# Side-chain choices in a minibinder for a Fibrobacter XRE family regulator

The target is an XRE family transcriptional regulator from Fibrobacter, or possibly one domain of it: MYYEPLLLHEAVRLLLISIRQKRRHTQHSLSLESGISRQFISQMECGMKLPSIVTLSQLSLALKTNMSTLVVELDRIYQHLFRQRQARQDDNTEDYSARNAADTRTPSLEYIRRARGLDKP

The starting design is a minibinder of 71 residues: SMEEYIEESKKILAKAVREAAKKGLPKREINEIAQKIIEKLIKEAKKKGYDPEKVNRALAREYYKIMKKQL

Folding the sequences together gives this model.
Amino acid sequence: MYYEPLLLHEAVRLLLISIRQKRRHTQHSLSLESGISRQFISQMECGMKLPSIVTLSQLSLALKTNMSTLVVELDRIYQHLFRQRQARQDDNTEDYSARNAADTRTPSLEYIRRARGLDKP
Amino acid sequence: SMEEYIEESKKILAKAVREAAKKGLPKREINEIAQKIIEKLIKEAKKKGYDPEKVNRALAREYYKIMKKQL
């Protein structure tokens, strides 16, 4: 199964926001720690850019985690997003107001923060 | 002013992205179009003496607002 580009971009966005905030980094401090430009970090967190393997390595070092941990979590976020979209298509559901009302926080971001301990030593 | 430049730049970006979406272009092509427009707008901002980081952040956020409906 190949990764759909838009969902992969969203998964990268959610992963990076979640672990950066968990490690108490700003985009600026992460940029200094990783050597990745602030522009590129901002673009990844807006679903515009994808990291190379080198970029993932730089992120893992700056965020005090393993590259393998980041990749596994990225895949799990992607699979969650994919299943959500499949469920919408299968049900042909268009009630966006009810979903928004029940989900006043950023549910995907909140789910990632609760479900994963990306702060392993 | 930089604020006026940012607002006009958002309109340019939004128009191009929405036109590409209306034509049914693949989302990867829409992303490539948006990246090229943003890079041109950042280059122009630098020539005008505007902060490229602030311009980039505003435009990348605008891109996400438009595209998140596709998720």

The binder lays its second and third helices against a mostly helical site. On the target, L6, E10 and R13 form one part of this surface and R38, Q39, Q43 and C46 another, followed by a loop bearing M48 and K49. All structures here are computed, so every effect on binding is a prediction, not a measurement.

Each round makes one mutation in the binder and compares the result with the incumbent, the best design so far.

## The M48 loop and the target's glutamines

Round 1 tests Q35I in helix 2. The binder's Q35 hydrogen bonds to the backbone of target M48 and rests against M48 and K49. The calculation strongly disfavors the mutation, and the starting design stays. The variant has no reliable placement on the target, so its contacts cannot be read. Isoleucine has no polar side-chain group, and the loss of the backbone bond is a plausible cause.

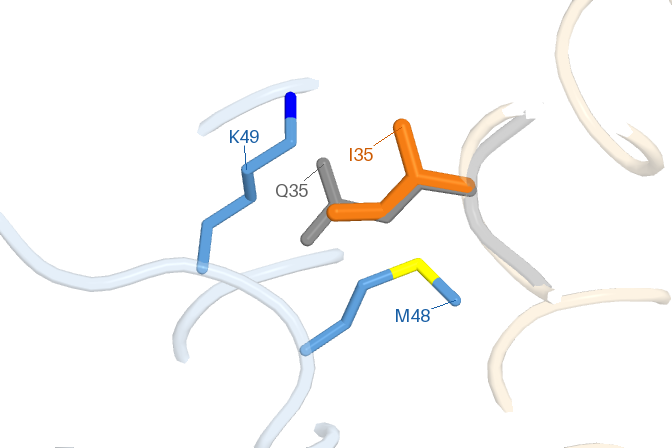
Q35I beside target M48 and K49, with the variant laid onto the earlier design's pose, the old side chain in gray, the new one in orange and target residues in blue. Only one of the repeated predictions is pictured each time, with dashes for its possible hydrogen bonds; the text goes by what most predictions agree on, which may be fewer bonds.

Round 2 makes N56Q in helix 3, where the asparagine lies against target Q39 and Q43 and hydrogen bonds to Q43. This variant is also heavily disfavored, and its bound arrangement is uncertain. Glutamine keeps the amide but adds a methylene, which may carry the group past the point where it can pair with Q43.

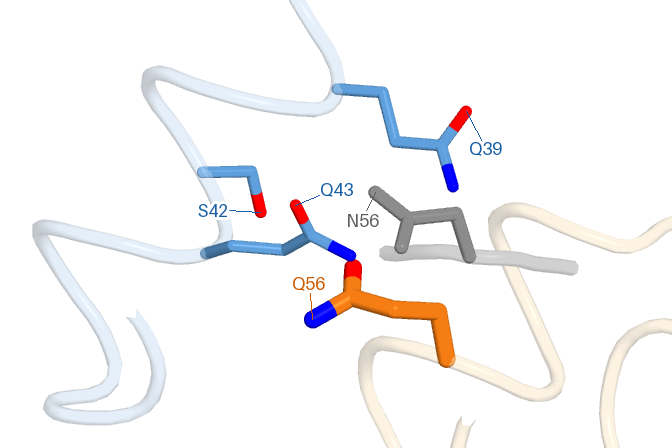
N56Q with target Q39, S42 and Q43.

## The edges near R38 and P5

In round 3, E53D shortens a helix 3 side chain that leans on target R38. The calculation favors it, and the variant becomes the incumbent. D53 keeps that contact and forms a salt bridge with R38, while binder A60 gains contact with target Q43. The shorter side chain probably fits better beside the arginine, although this comparison alone cannot separate fit from charge pairing.

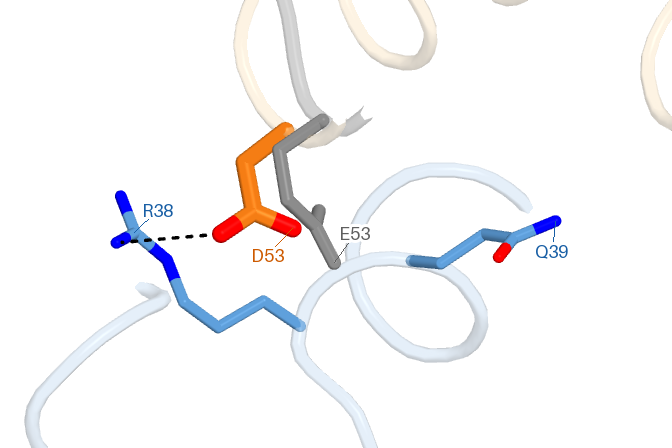
E53D with target R38 and Q39.

Round 4 introduces R28N at a helix 2 position whose arginine makes no consistent contact with the target. The mutation is favored and is carried forward with D53. N28 only grazes target P5 and L6, while binder Q70 loses contact with target L6 and binder L71 with target E10. These contacts do not explain the gain, though removing a long, charged side chain from the rim may help.

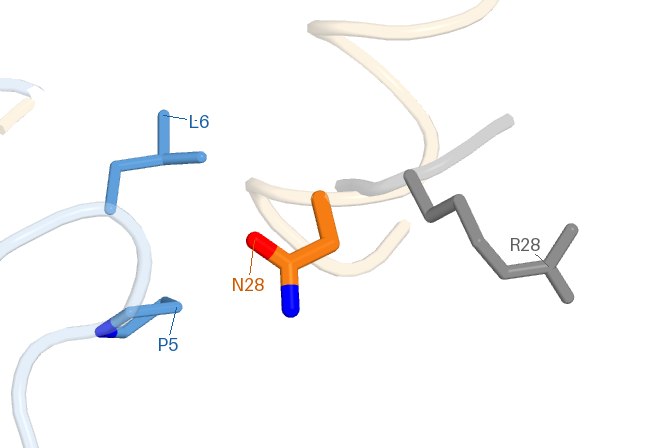
R28N with target P5 and L6.

## The center around C46 and M48

Round 5 tries A60I, replacing a helix 3 methyl group that sits against target Q43 and C46. Isoleucine is disfavored by a wide margin, and no dependable complex emerges. The likely reason is crowding: where a helix approaches the target closely enough for alanine to touch it, a branched side chain may have nowhere to go.

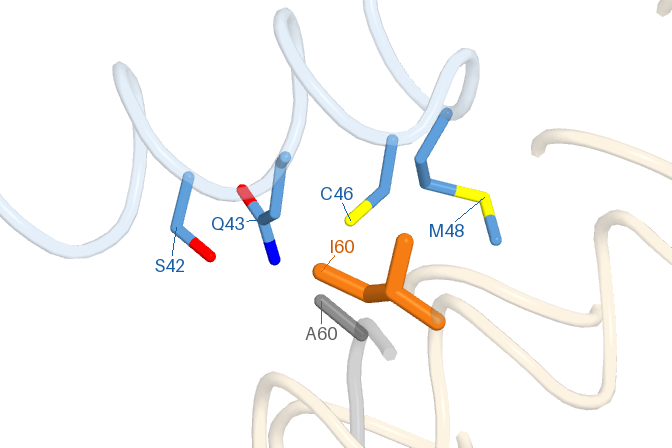
A60I with target S42, Q43, C46 and M48.

In round 6, Y63F removes the hydroxyl from a helix 3 tyrosine that lies against target M48. The calculation strongly disfavors the change. Yet F63 still meets M48, binder N31 gains a hydrogen bond to target H9, and binder L71 regains target E10. The contacts leave the penalty unexplained. The hydroxyl may suit the polar surroundings of the loop, but no bonding partner is evident.

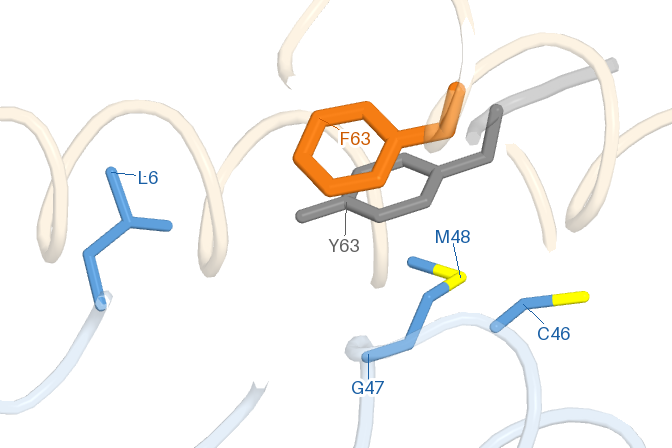
Y63F with target L6, C46, G47 and M48.

Round 7 makes the same substitution next door, Y64F. In the incumbent, Y64 hydrogen bonds to target E10 and R13 and presses against R13 and C46. The variant is sharply disfavored and cannot be placed on the target with confidence. Phenylalanine retains the ring but cannot make those hydrogen bonds, which suggests that the hydroxyl helps to position helix 3.

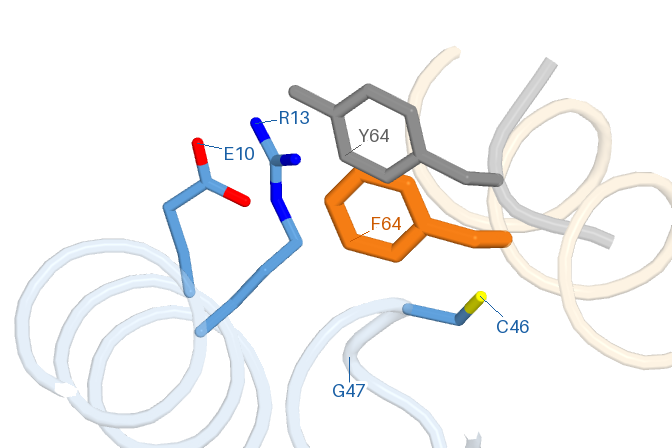
Y64F with target E10, R13, C46 and G47.

Round 8 returns to Q35I, now in a binder carrying N28 and D53. Q35 still bonds to the backbone of target M48 and contacts M48 and K49. Once more the mutation is strongly disfavored, and the incumbent stands. This time the model can be read: I35 keeps the packing against M48 and K49, binder D53 gains a hydrogen bond to target Q39, and binder M67 and L71 pick up target L6 and E10, respectively. Those additions apparently cannot replace the glutamine's bond to the loop backbone.

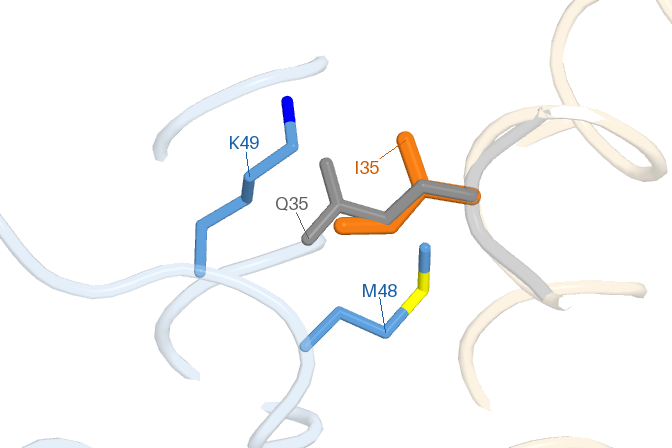
Q35I beside target M48 and K49, with the old binder laid onto the new pose.

## The patch around L6

Round 9 tests K27F in helix 2, where the lysine lies along target P5 and L6. The calculation strongly favors phenylalanine, and F27 joins N28 and D53 in the incumbent. The ring keeps P5 and L6 and also reaches target H9, while binder Q70 and L71 recover their contacts with target L6 and E10, respectively. A broad, nonpolar ring probably covers this surface of proline, leucine and histidine better than a flexible chain with a charged tip.

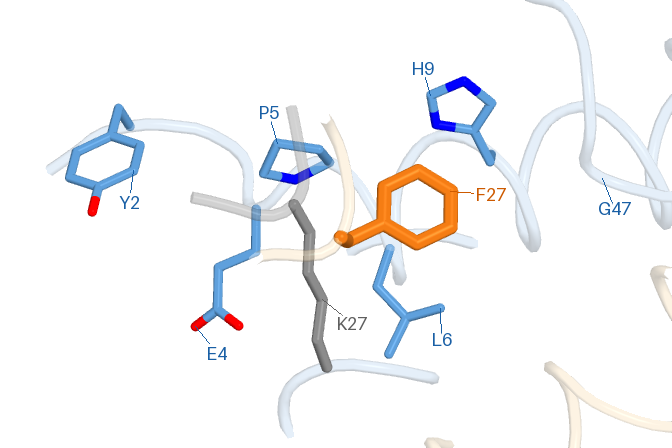
K27F with target Y2, E4, P5, L6, H9 and G47.

## The polar face from R38 to Q43

Round 10 makes N56D. The binder's N56 now hydrogen bonds to the backbone of target Q39 as well as to Q43, and it nestles against both. Aspartate is disfavored, so asparagine stays. D56 keeps a hydrogen bond to Q43 and contact with Q39, but loses the backbone bond and the packing against Q43. Binder R57 replaces D53 in packing against target R38, and binder Q70 leaves target L6. A carboxylate cannot donate a hydrogen bond, so together with round 2 this suggests that both the length and the donor group of asparagine matter.

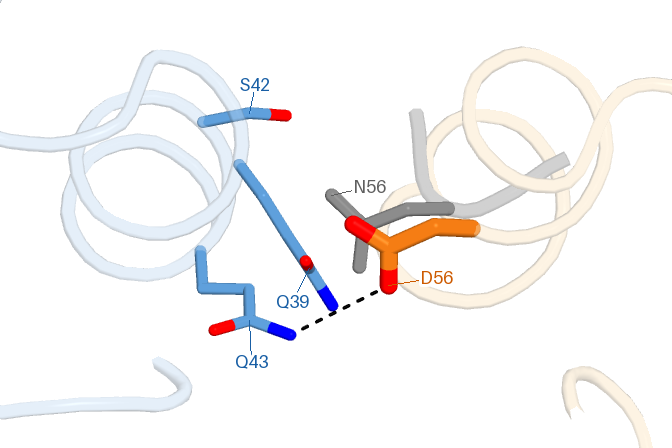
N56D with target Q39, S42 and Q43.

In round 11, R57D reverses the charge of a helix 3 residue that sits close to the similarly positive target R38. The calculation has no clear preference, and the incumbent keeps R57. D57 forms a salt bridge with R38 and a hydrogen bond to target S42. Binder D53 adds a bond to target Q39, while binder Q70 loses target L6. The new polar pairs may only repay the cost of taking these groups away from water.

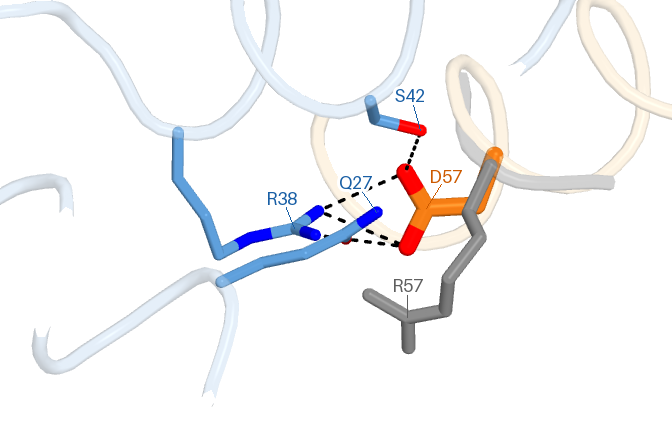
R57D with target Q27, R38 and S42.

## Packing against L6 and M48

Round 12 changes the binder's C-terminal residue with L71Y. The leucine contacts target L6 and E10, and its backbone hydrogen bonds to target R88. Tyrosine is disfavored by the calculation. Y71 holds on to L6 but loses E10 and R88, and binder Q70 also parts from L6. The larger ring may force the end of the chain into a less useful position.

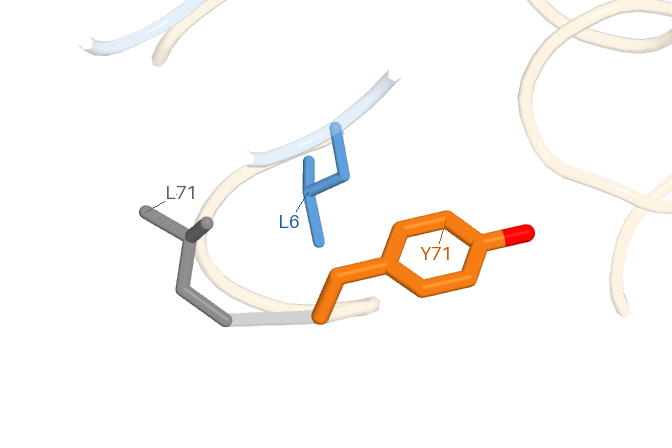
L71Y beside target L6, with the old binder laid onto the new pose.

Round 13 tries Y63S, removing the binder ring that rests on target M48. The calculation disfavors serine. S63 makes only a glancing contact with M48, binder N31 now packs against that methionine, and binder Q70 loses target L6. Reduced cover of M48 may contribute, but it cannot be the whole account, because phenylalanine keeps that contact and is strongly disfavored against an earlier incumbent. The position seems to prefer the complete tyrosine side chain.

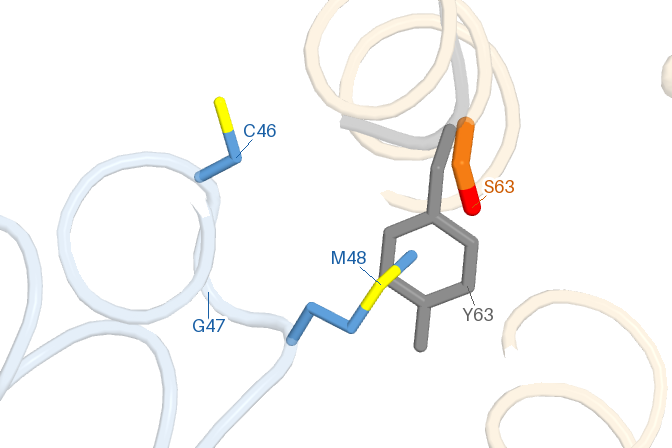
Y63S with target C46, G47 and M48.

In round 14, F27V puts a small, branched side chain in place of the ring that spans target P5, L6 and H9. Valine is disfavored, and F27 remains. V27 reaches only L6, from which binder Q70 withdraws. Nonpolar character alone therefore seems insufficient. Neither lysine nor valine reaches H9, which points to the breadth of the ring as its advantage.

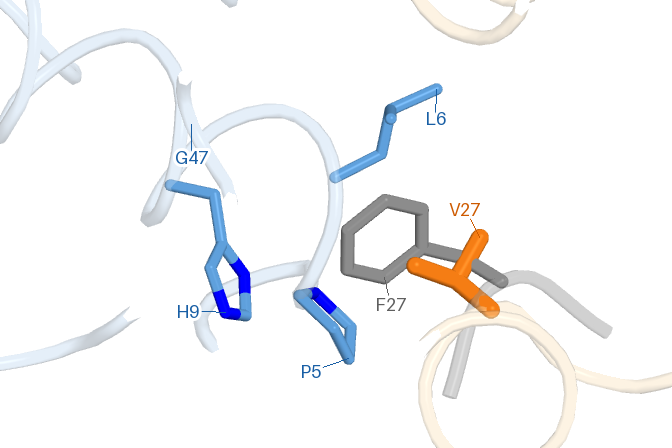
F27V with target P5, L6, H9 and G47.

Round 15 makes L71A, trimming the terminal leucine that touches target L6 and E10 and bonds through its backbone to target R88. This mutation too is disfavored. A71 has no persistent contact with the target, and binder Q70 loses L6. Both tyrosine and alanine give up the R88 bond, so a well-fitted leucine side chain probably holds the backbone where that bond can form.

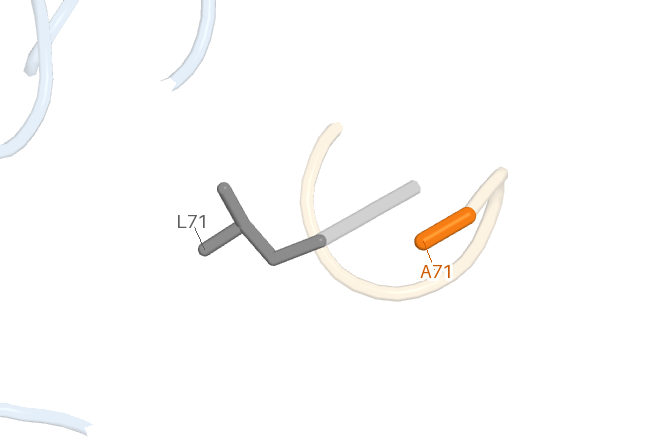
L71A, with the old binder laid onto the new pose and no target residue near enough to be drawn.

## The rim beside R38

Round 16 tests D53N, which neutralizes the binder aspartate that lies against target R38 and forms a salt bridge with it. The mutation is neither favored nor disfavored to any clear degree, and D53 is retained. N53 keeps the packing without the salt bridge, and binder R61 gains contact with target C46. The advantage over glutamate in round 3 may thus owe more to length than to charge. Binder Q70 loses target L6 here, as in the similarly neutral round 11, so that contact is unlikely to explain the penalties elsewhere.

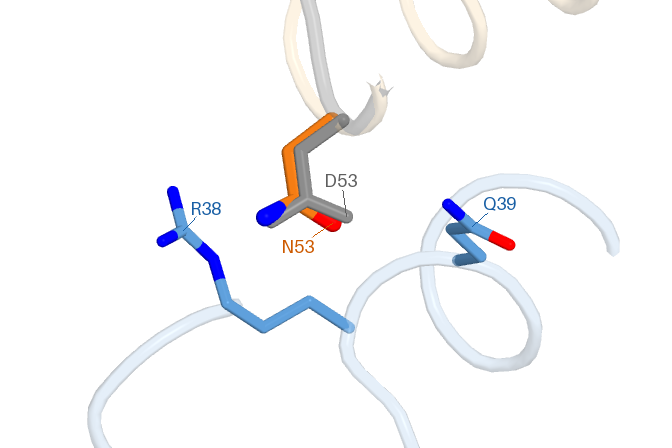
D53N with target R38 and Q39.

## The interface as a whole

The best design of the series carries K27F, R28N and E53D. The calculation strongly favors it over the start, and its predicted interface is confident.

Its sequence is: SMEEYIEESKKILAKAVREAAKKGLPFNEINEIAQKIIEKLIKEAKKKGYDPDKVNRALAREYYKIMKKQL

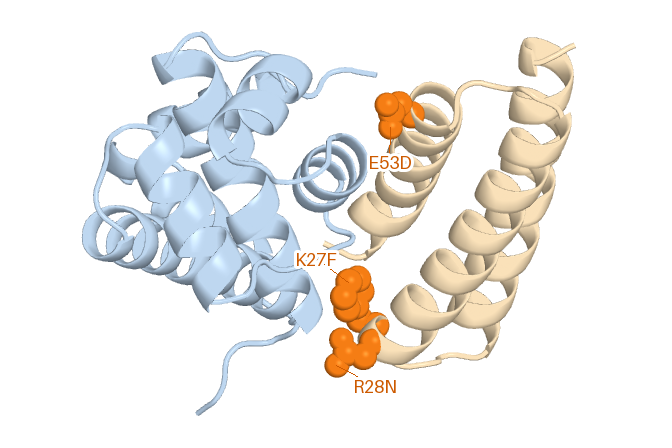
The whole final complex, with the target in pale blue, the binder in pale orange and the side chains that differ from the start as orange spheres.

The predictions favor a binder that covers the target's P5, L6 and H9 with a broad ring, as F27 does, and ends in a leucine at position 71 against target L6 and E10. At the center they favor precisely placed polar groups: Q35 for the backbone of target M48, N56 for target Q39 and Q43, and Y64 for target E10 and R13. Position 60 does best small against target Q43 and C46, and position 63 does best as tyrosine against M48. Binder N31 and I38 also contact M48, but no alternatives to them are tested.

At the rim, the predictions prefer asparagine to arginine at binder position 28 and a short side chain, aspartate or asparagine, at 53, while position 57 accepts arginine or aspartate. The changes they argue against are added bulk at 60, loss of the amide at 35, a longer or acidic residue at 56, loss of either tyrosine hydroxyl at 63 or 64, lysine or valine at 27, and a much larger or smaller residue at 71.